# Sixteen variants of a minibinder against heroin esterase

The target, heroin esterase from Actinomycetes: MIDRLRSLPGFHPDLRWTALLAPRRTVTPRSLRVLRTLTRAIRGRDPDVYVLEPGVAVRWFRPSSARADERTPALLWIHGGGYVFGRAAQDDALCRRFAEELGITVASVEYRLAPEHAYPVPVEDCDRIYEWLTRRPDVDTSRLAIGGASAGGGLAAALAFRIRGREIPTPAFQLLVYPMLDDRTDSGPRHTRMWDATSNRFGWESYLGAADRDEAVPARRDDLGDLPPAWIGVGSHDLFFAENRAYADRLSSAGVPCGFHIVDGAFHGFDSVASRTRVAQGFFDEQCAVLAGALGVRHSRGVFGDA

The starting binder, 77 residues long: MRRFRPTPDTSPAAVYRFIRENRHDREALLEALRWAEDQEEPAVFLAAQAELAKIMDAHLAEEERRRERGGGGERER

Modelled complex:
């Protein structure tokens, strides 16, 4: 029996067809150019864009319910792509859904990519956009969240360390969607898709370069106190499952509230590649629920909620 | 009769031919997917994936037509 077919019963029923087609690894040295070409071809939904410098920008999503002068809560959203590919526009539909269904502003970060721009450049780009966000006249800086998926979740977690102790507004919440947190992860569940140990090594090696790993890698930090409350969501068939559970446990042990949400049988990035499934919609609804609680807003399922 | 299988020594060109010759054979296309991952050939992977997706789309379209004709009710896949 072919191994892909043999693995299917372990995946969530909604995801089995997608698991059959999905690559086991997304990024390798050979595939990076292809991935970057494909992601550059992504056309965004025409939001306001504020450019800070070449390659560093924010895509700005105001909820249609907000008056022009209203100070809304905000989410800083950081896209994934293993630190080495992707662009903010890939998440425009997701960011607009967050904005419309929660009545919040979403600032979607365009950051410079590794290996051309190794650590600390990507997290510094996120930091500069966070500072920019805290100065917006139409944002309620007492109700900010930071978040992201995959490498973007790793950058959100790293950013939380950089904000801590500074004389700027601190985020109320970390939304960490299957975050890439630990450069030491070299194995995972038996049947993964989209991101494996080979992809993980390539992404981390490209991003870290010669960096001090104890400083750069969130899971290697030993000083987790006084970080914002967090939520971590991850599939049971995701390379990051064990490292995400460990990070959630360490946050809780340091006195930082952290929700930990497991999606049984889901693989890495399932909510992006199978976005119209009930399991992906439920995962989005859970993210909205925790953001709503953290930011003091209601979740109103919009025109996109039952699609 | 012995079934040809791509090996590490098989050229990408030969694997493209294998995909084309077996475009209706799900198991053959899955073998090409495995070969492409093992050999780190992303373009070959995409080619095999596209043919496999056509098989899946045809299956889903046939299921939908059957439901329309049969009045099939609520069913979970």
């Amino acid at each position: 029996m072919i191994d892909r077919l043999r693995s299917l019963p372990g995946f969530h029923p909604d995801l089995r067809w997608t698991a059959l087609l999905a690559p086991r690894r997304t990024v390798t040295p050979r595939s990076l150019r292809v991935l970057r070409t494909l992601t550059r071809a992504i056309r965004g939904r025409d939001p306001d864009v504020y450019v800070l410098e070449p390659g560093v920008a924010v895509r700005w999503f105001r909820p249609s319910s907000a008056r022009a002068d209203e100070r809304t809560p905000a989410l800083l959203w950081i896209h994934g792509g293993g630190y080495v590919f992707g662009r903010a526009a890939q998440d425009d539909a997701l960011c607009r859904r967050f904005a419309e269904e929660l009545g919040i502003t979403v600032a979607s970060v365009e950051y410079r990519l590794a290996p051309e721009h190794a650590y600390p450049v990507p997290v510094e780009d996120c930091d500069r956009i966070y500072e920019w966000l805290t100065r917006r006249p139409d944002v309620d800086t007492s109700r900010l969240a930071i978040g992201g998926a995959s490498a973007g979740g790793g950058l959100a977690a790293a950013l939380a360390f950089r904000i801590r102790g500074r004389e700027i507004p601190t985020p109320a919440f970390q939304l960490l969607v299957y975050p890439m947190l630990d450069d030491r992860t070299d194995s995972g569940p038996r049947h993964t898709r989209m991101w494996d140990a080979t992809s993980n090594r390539f992404g981390w090696e490209s991003y870290l370069g010669a960096a001090d790993r104890d400083e750069a890698v969130p899971a290697r930090r030993d000083d987790l106190g006084d970080l914002p409350p967090a939520w971590i969501g991850v599939g049971s068939h995701d390379l990051f499952f064990a490292e995400n559970r460990a990070y959630a446990d360490r946050l809780s042990s340091a006195g930082v509230p952290c929700g930990f949400h497991i999606v049984d049988g889901a693989f890495h990035g399932f909510d992006s590649v199978a976005s119209r499934t009930r399991v992906a919609q439920g995962f989005f609804d859970e993210q909205c629920a925790v953001l709503a609680g953290a930011l003091g807003v209601r979740h109103s399922r919009g025109v996109f909620g039952d699609a | 009769m012995r079934r040809f299988r791509p090996t590490p020594d098989t050229s990408p060109a030969a694997v493209y031919r294998f995909i084309r010759e077996n475009r209706h054979d799900r198991e053959a296309l899955l073998e090409a997917l495995r070969w492409a991952e093992d050999q780190e050939e992303p373009a070959v992977f995409l080619a095999a994936q596209a043919e496999l997706a056509k098989i899946m789309d045809a299956h889903l379209a046939e299921e939908e037509r059957r439901r329309e004709r049969g009045g099939g009710g609520e069913r979970e896949r």

The site lies near the target's N-terminus. Its helices supply R4, L5, W17, L20, L21, R30 and V34, while its loops supply I2, A22, P23, R24, R25 and T28. The binder meets this mix of hydrophobic side chains and arginines with its second and third helices and the loop between them.

All structures and binding effects here come from computation, not measurement. Each variant is built on and compared with the working design, the best one so far.

Variant 1. F45Y and L46Y alter helix 3, where F45 rests on target P23 and L46 grazes target V34. The predicted consequence is greatly weakened binding. No reliable bound arrangement emerges, so contacts cannot explain the loss, though added bulk or polarity may fit poorly here.

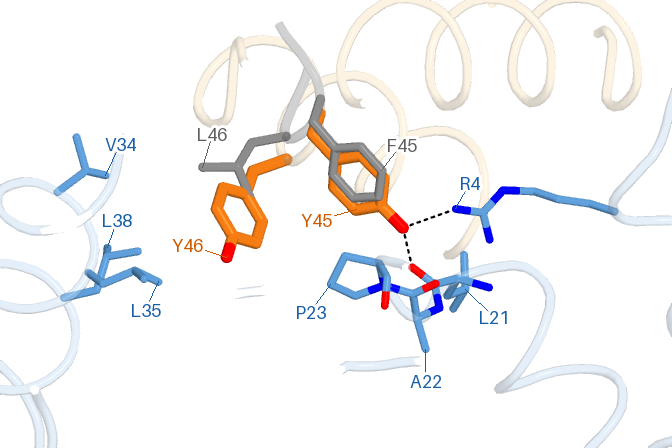
F45Y and L46Y near target P23 and V34, with old side chains gray, new ones orange and target residues blue. Each close-up shows one of several predicted models, with close polar atoms joined by dashes; the description keeps to bonds found in a majority of the models.

Variant 2. E40D shortens a loop residue touching target T28 and R30, and M56K replaces a helix 3 methionine lying against target W17 and L21. The computed verdict is a roughly equivalent binder, and neither mutation is kept. D40 gains a hydrogen bond to T28 while K56 retains only W17, so a gain and a loss may cancel.

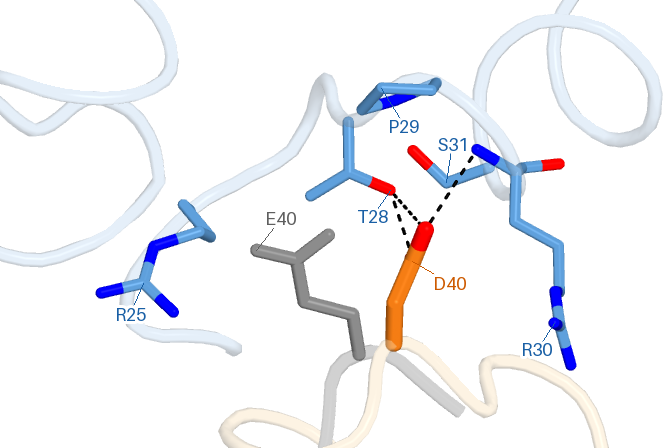
E40D beside target T28 and R30.

Variant 3. E27Y changes a helix 2 contact with target I2, while M56R replaces the methionine on target W17 and L21. Due to this pair, the modelled interaction is reinforced, and this becomes the working design. Y27 reaches target L5 as well as I2, and R56 keeps only W17. Wider hydrophobic coverage by the ring could help, but neither mutation is tested alone.

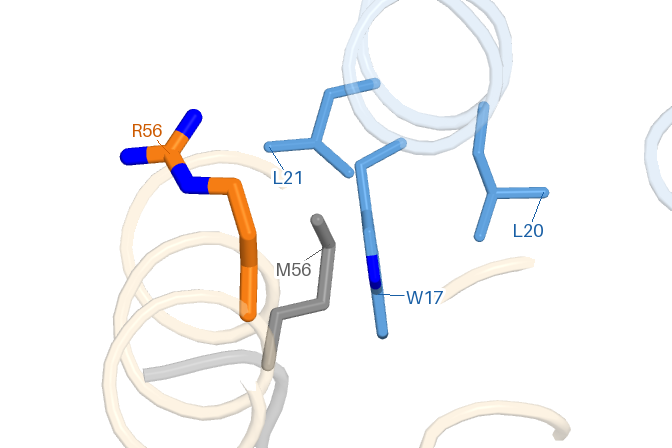
M56R with target W17, L20 and L21.

Variant 4. F45L and H59M replace two helix 3 rings that sit on target P23 and W17, respectively. Much weaker binding is the expected consequence, and the binder cannot be placed with confidence. Flat rings often stack well on proline and tryptophan, so either may be missed.

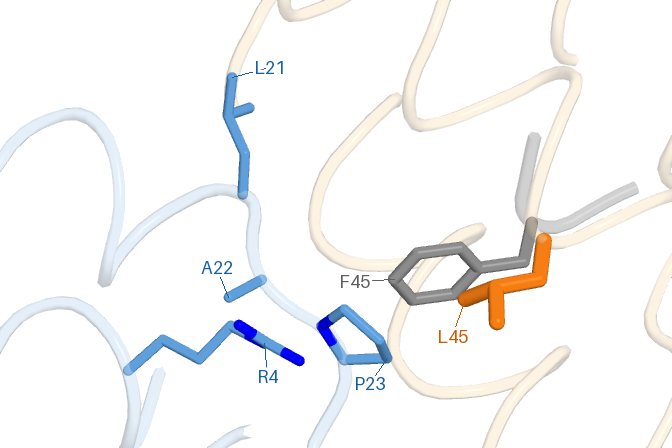
F45L near target L21, A22 and P23.

Variant 5. Y27E undoes the tyrosine on target I2 and L5, and R34D reverses the charge of a helix 2 residue with no steady target contact. The predicted verdict is an improved binder, and both mutations carry forward. E27 only brushes the target, but D34 forms salt bridges with target R4 and R24. Trading a positive charge for a negative one beside two arginines is a plausible reason.

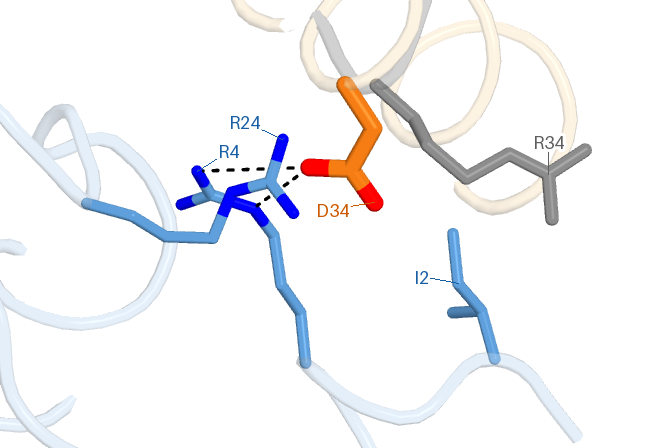
R34D with target I2, R4 and R24.

Variant 6. R26L and E31L change helix 2, where R26 skims target L5, W17 and L20, and E31 skims target I2. With these mutations the computed interaction is reinforced, and both join the working design. L26 stays peripheral, while L31 settles against I2. Leucines probably suit this hydrophobic patch better than charged residues do.

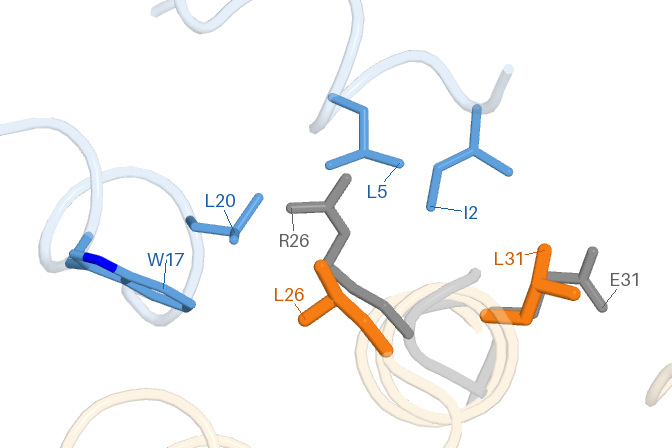
R26L and E31L near target I2, L5, W17 and L20.

Variant 7. L33D replaces a helix 2 leucine lying on target R4 and L21, and D38H replaces an aspartate paired with target R24. The modelled consequence is sharply weakened binding. D33 forms a salt bridge with R4 but leaves L21, H38 finds no steady partner, and binder E37 loses its bridge to R4. The new charge pair apparently cannot repay these losses.

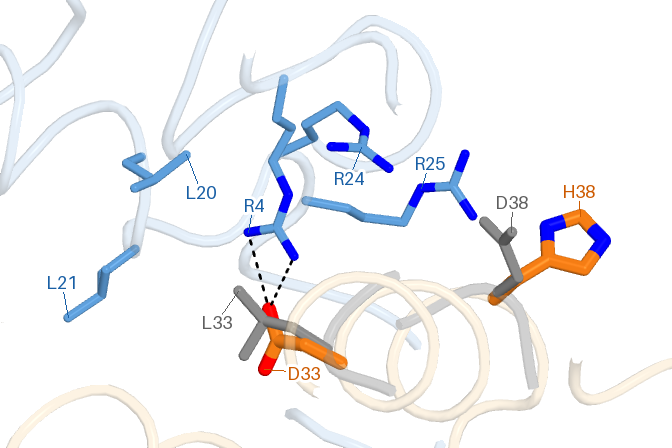
L33D and D38H with target R4, L21 and R24.

Variant 8. L26F enlarges a residue at the fringe of target L5, W17 and L20, while R56E reverses a charge next to W17. The verdict is a binder predicted to be severely impaired. F26 now presses on those same neighbors and E56 still touches W17, so the contacts do not explain the drop.

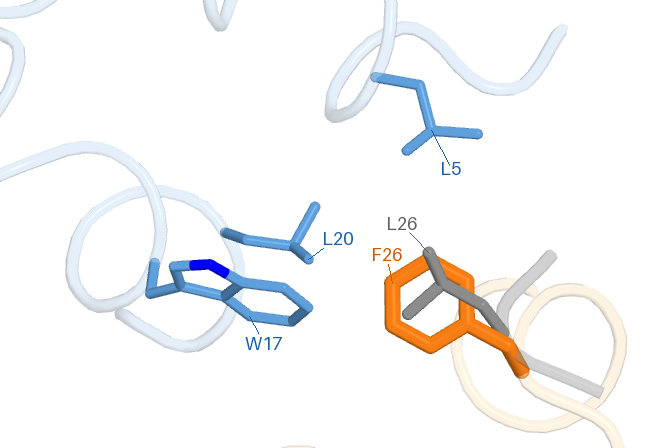
L26F beside target L5, W17 and L20.

Variant 9. D34Y replaces the aspartate bridging target R4 and R24, and Q49P replaces a glutamine hydrogen-bonded to the backbone of target L21. Due to these mutations, the predicted interaction is badly undermined, leaving no dependable model of the complex. Tyrosine lacks the charge, and proline cannot donate the hydrogen bond and may bend helix 3. Either could be responsible.

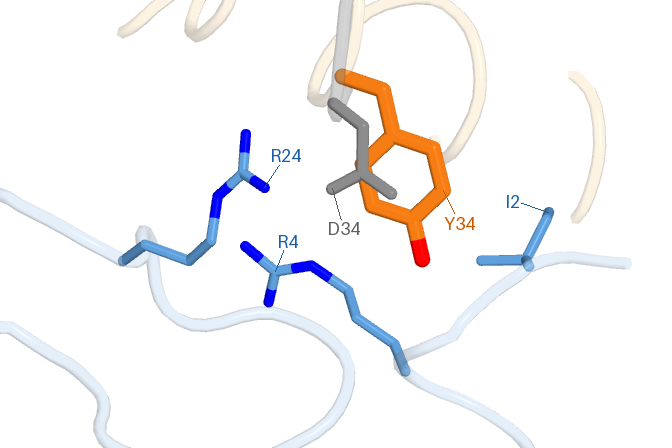
D34Y near target I2, R4 and R24.

Variant 10. E37Q neutralizes a helix 2 glutamate that pairs with target R4 and R24 and hydrogen-bonds to the backbone of target R24 and R25. P42F replaces a helix 3 proline just reaching target V34. Binding is expected to be roughly preserved, and the working design stands. Q37 loses the salt bridges but keeps the backbone bonds, hinting that charge is dispensable here. F42 makes no lasting contact.

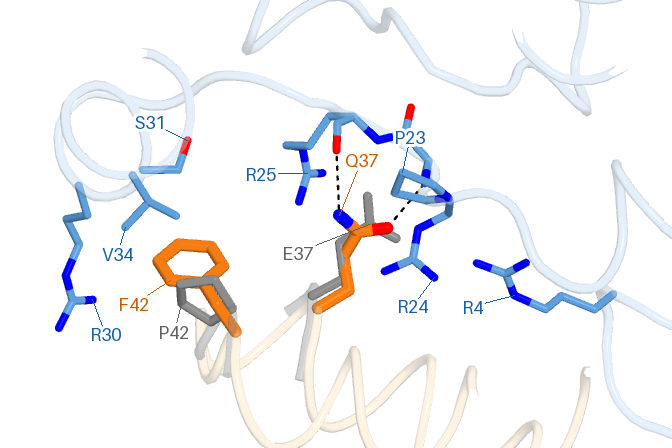
E37Q and P42F with target R4, R24, R25 and V34.

Variant 11. E37D shortens that same glutamate, and L52E puts a charge where helix 3 leans on target L21. The computed verdict is a heavily impaired binder, with no trustworthy placement on the target. Aspartate may fall short of the target's loop backbone, or glutamate may be costly beside L21.

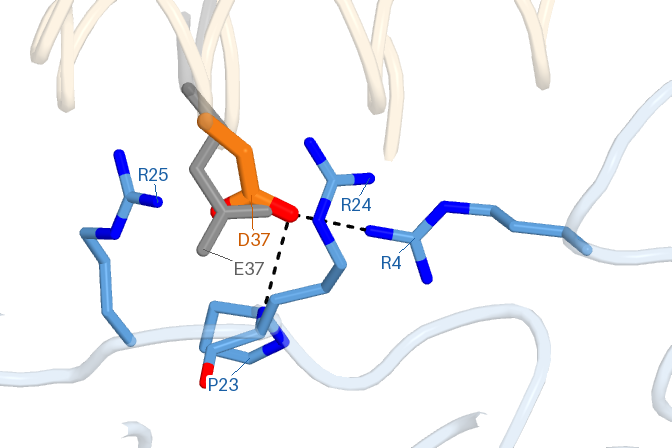
E37D near target R4, P23, R24 and R25.

Variant 12. E37F replaces the glutamate holding the target's P23 to R25 loop, again alongside P42F near target V34. With this pair, the modelled interaction is undermined. F37 covers the loop without salt bridges or hydrogen bonds, and F42 grazes target L38. Only position 37 differs from variant 10, which suggests that glutamine's bonds to the backbone are worth more than the ring's packing.

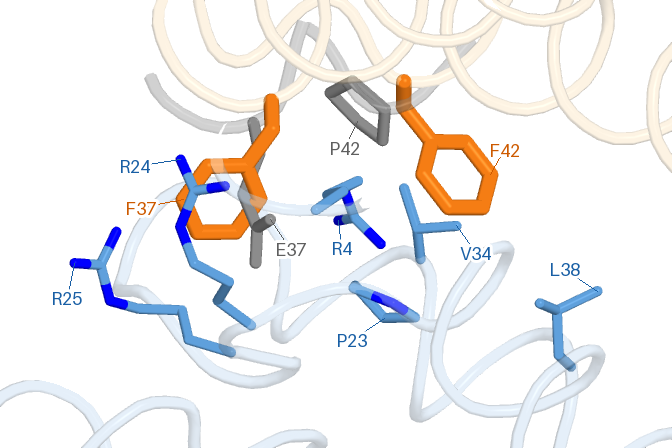
E37F and P42F with target P23, R24, R25, V34 and L38.

Variant 13. L30E changes a helix 2 leucine nestled among target I2, L5 and L20, and D34I replaces the partner of target R4 and R24. The predicted consequence is far weaker binding. E30 hydrogen-bonds to the target backbone from D3 to L5 but leaves L20, while I34 makes only glancing contact. Burying a charge and losing salt bridges could both contribute.

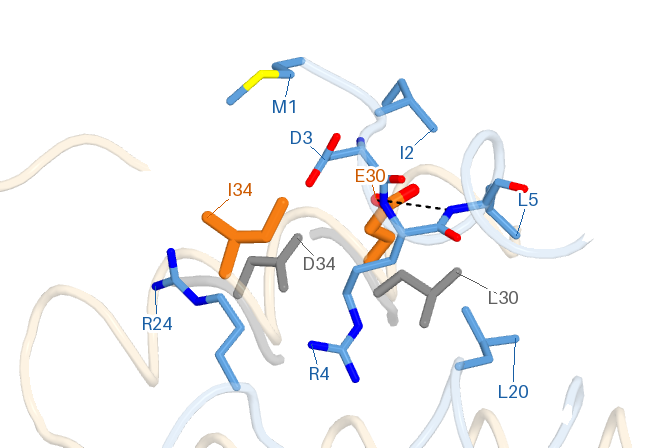
L30E and D34I near target I2, R4, L5, L20 and R24.

Variant 14. E40D shortens the loop residue on target T28 and R30, and L60R replaces a helix 3 leucine at the edge of target W17. The modelled verdict is an essentially equivalent binder, which is not carried forward. D40 keeps the hydrogen bond to T28 and adds others with R30, while R60 stays marginal. Both positions seem to tolerate these changes.

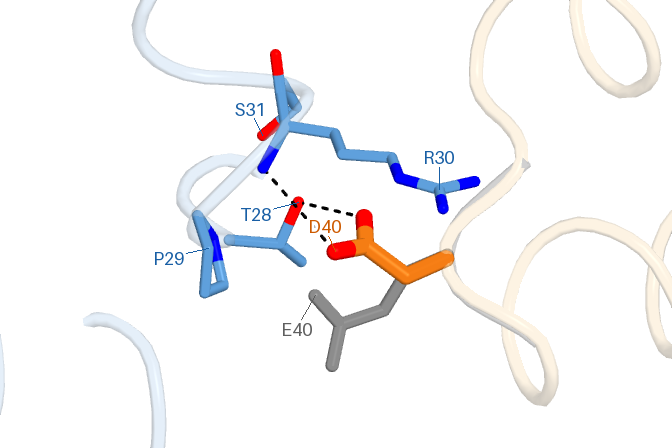
E40D with target T28, P29, R30 and S31.

Variant 15. L26F revisits the light contact with target L5, W17 and L20, while E37T replaces the glutamate bonded to target R4, R24 and R25. Due to the two mutations, the computed interaction is undermined. F26 again packs more closely, but T37 merely touches R25. The lost backbone bonds are a likely cause, although F26 may share the blame.

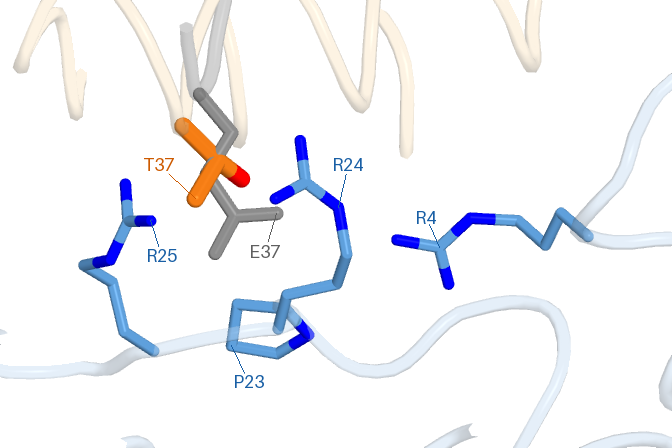
E37T beside target R4, P23, R24 and R25.

Variant 16. E37P replaces the same loop-binding glutamate, and A53S alters a helix 3 alanine that scarcely meets target L21. Greatly weakened binding is the predicted consequence. P37 has only a hydrogen bond from its own backbone to target R25, and S53 remains peripheral. Proline probably costs the grip on the loop and may distort helix 2.

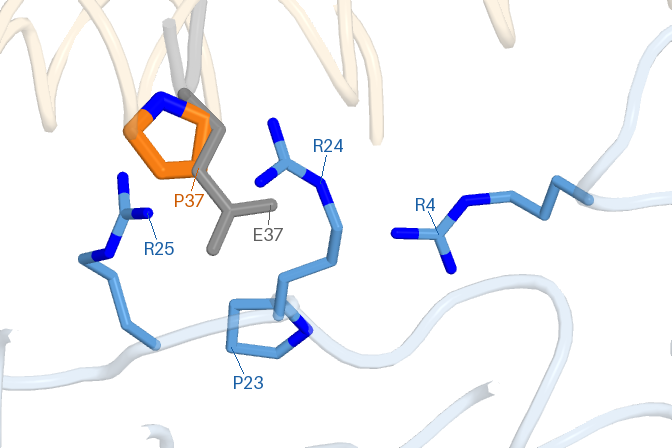
E37P with target R4, P23, R24 and R25.

The best design overall is variant 6, which carries R26L, E31L, R34D and M56R. It is predicted to bind far better than the start, with a confidently modelled interface.

Its sequence: MRRFRPTPDTSPAAVYRFIRENRHDLEALLLALDWAEDQEEPAVFLAAQAELAKIRDAHLAEEERRRERGGGGERER

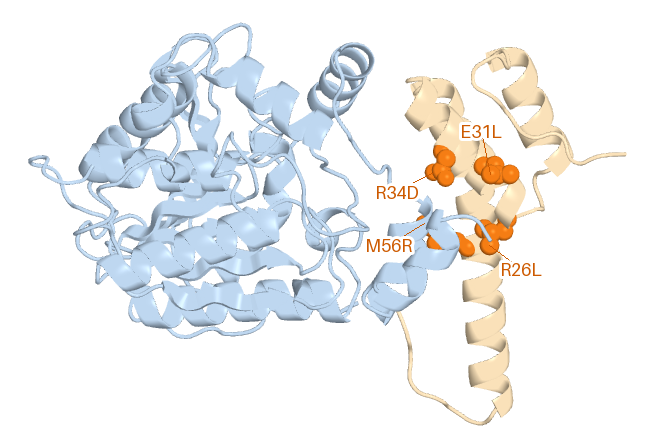
The final complex, with the target pale blue, the binder pale orange and side chains that differ from the start as orange spheres.

Against this target, the predictions favor a helix 2 with both hydrophobic and acidic patches. Binder L30, L31 and L33 together cover target I2, L5, L20 and L21, while binder D34, E37 and D38 engage target R4 and R24. Position 37 appears to need a long polar side chain that reaches the backbone of target R24 and R25, either glutamate or glutamine.

Elsewhere, the favored binder has either acid at position 40 beside target T28, F45 on target P23, Q49 and L52 on target L21, and R56 and H59 on target W17. Because mutations came in pairs, most individual roles remain inferences. With that caution, the predictions argue against acids in place of binder L30, L33 or L52, hydrophobic residues at 34, prolines at 37 or 49, and phenylalanine at 26, despite the extra contact it makes.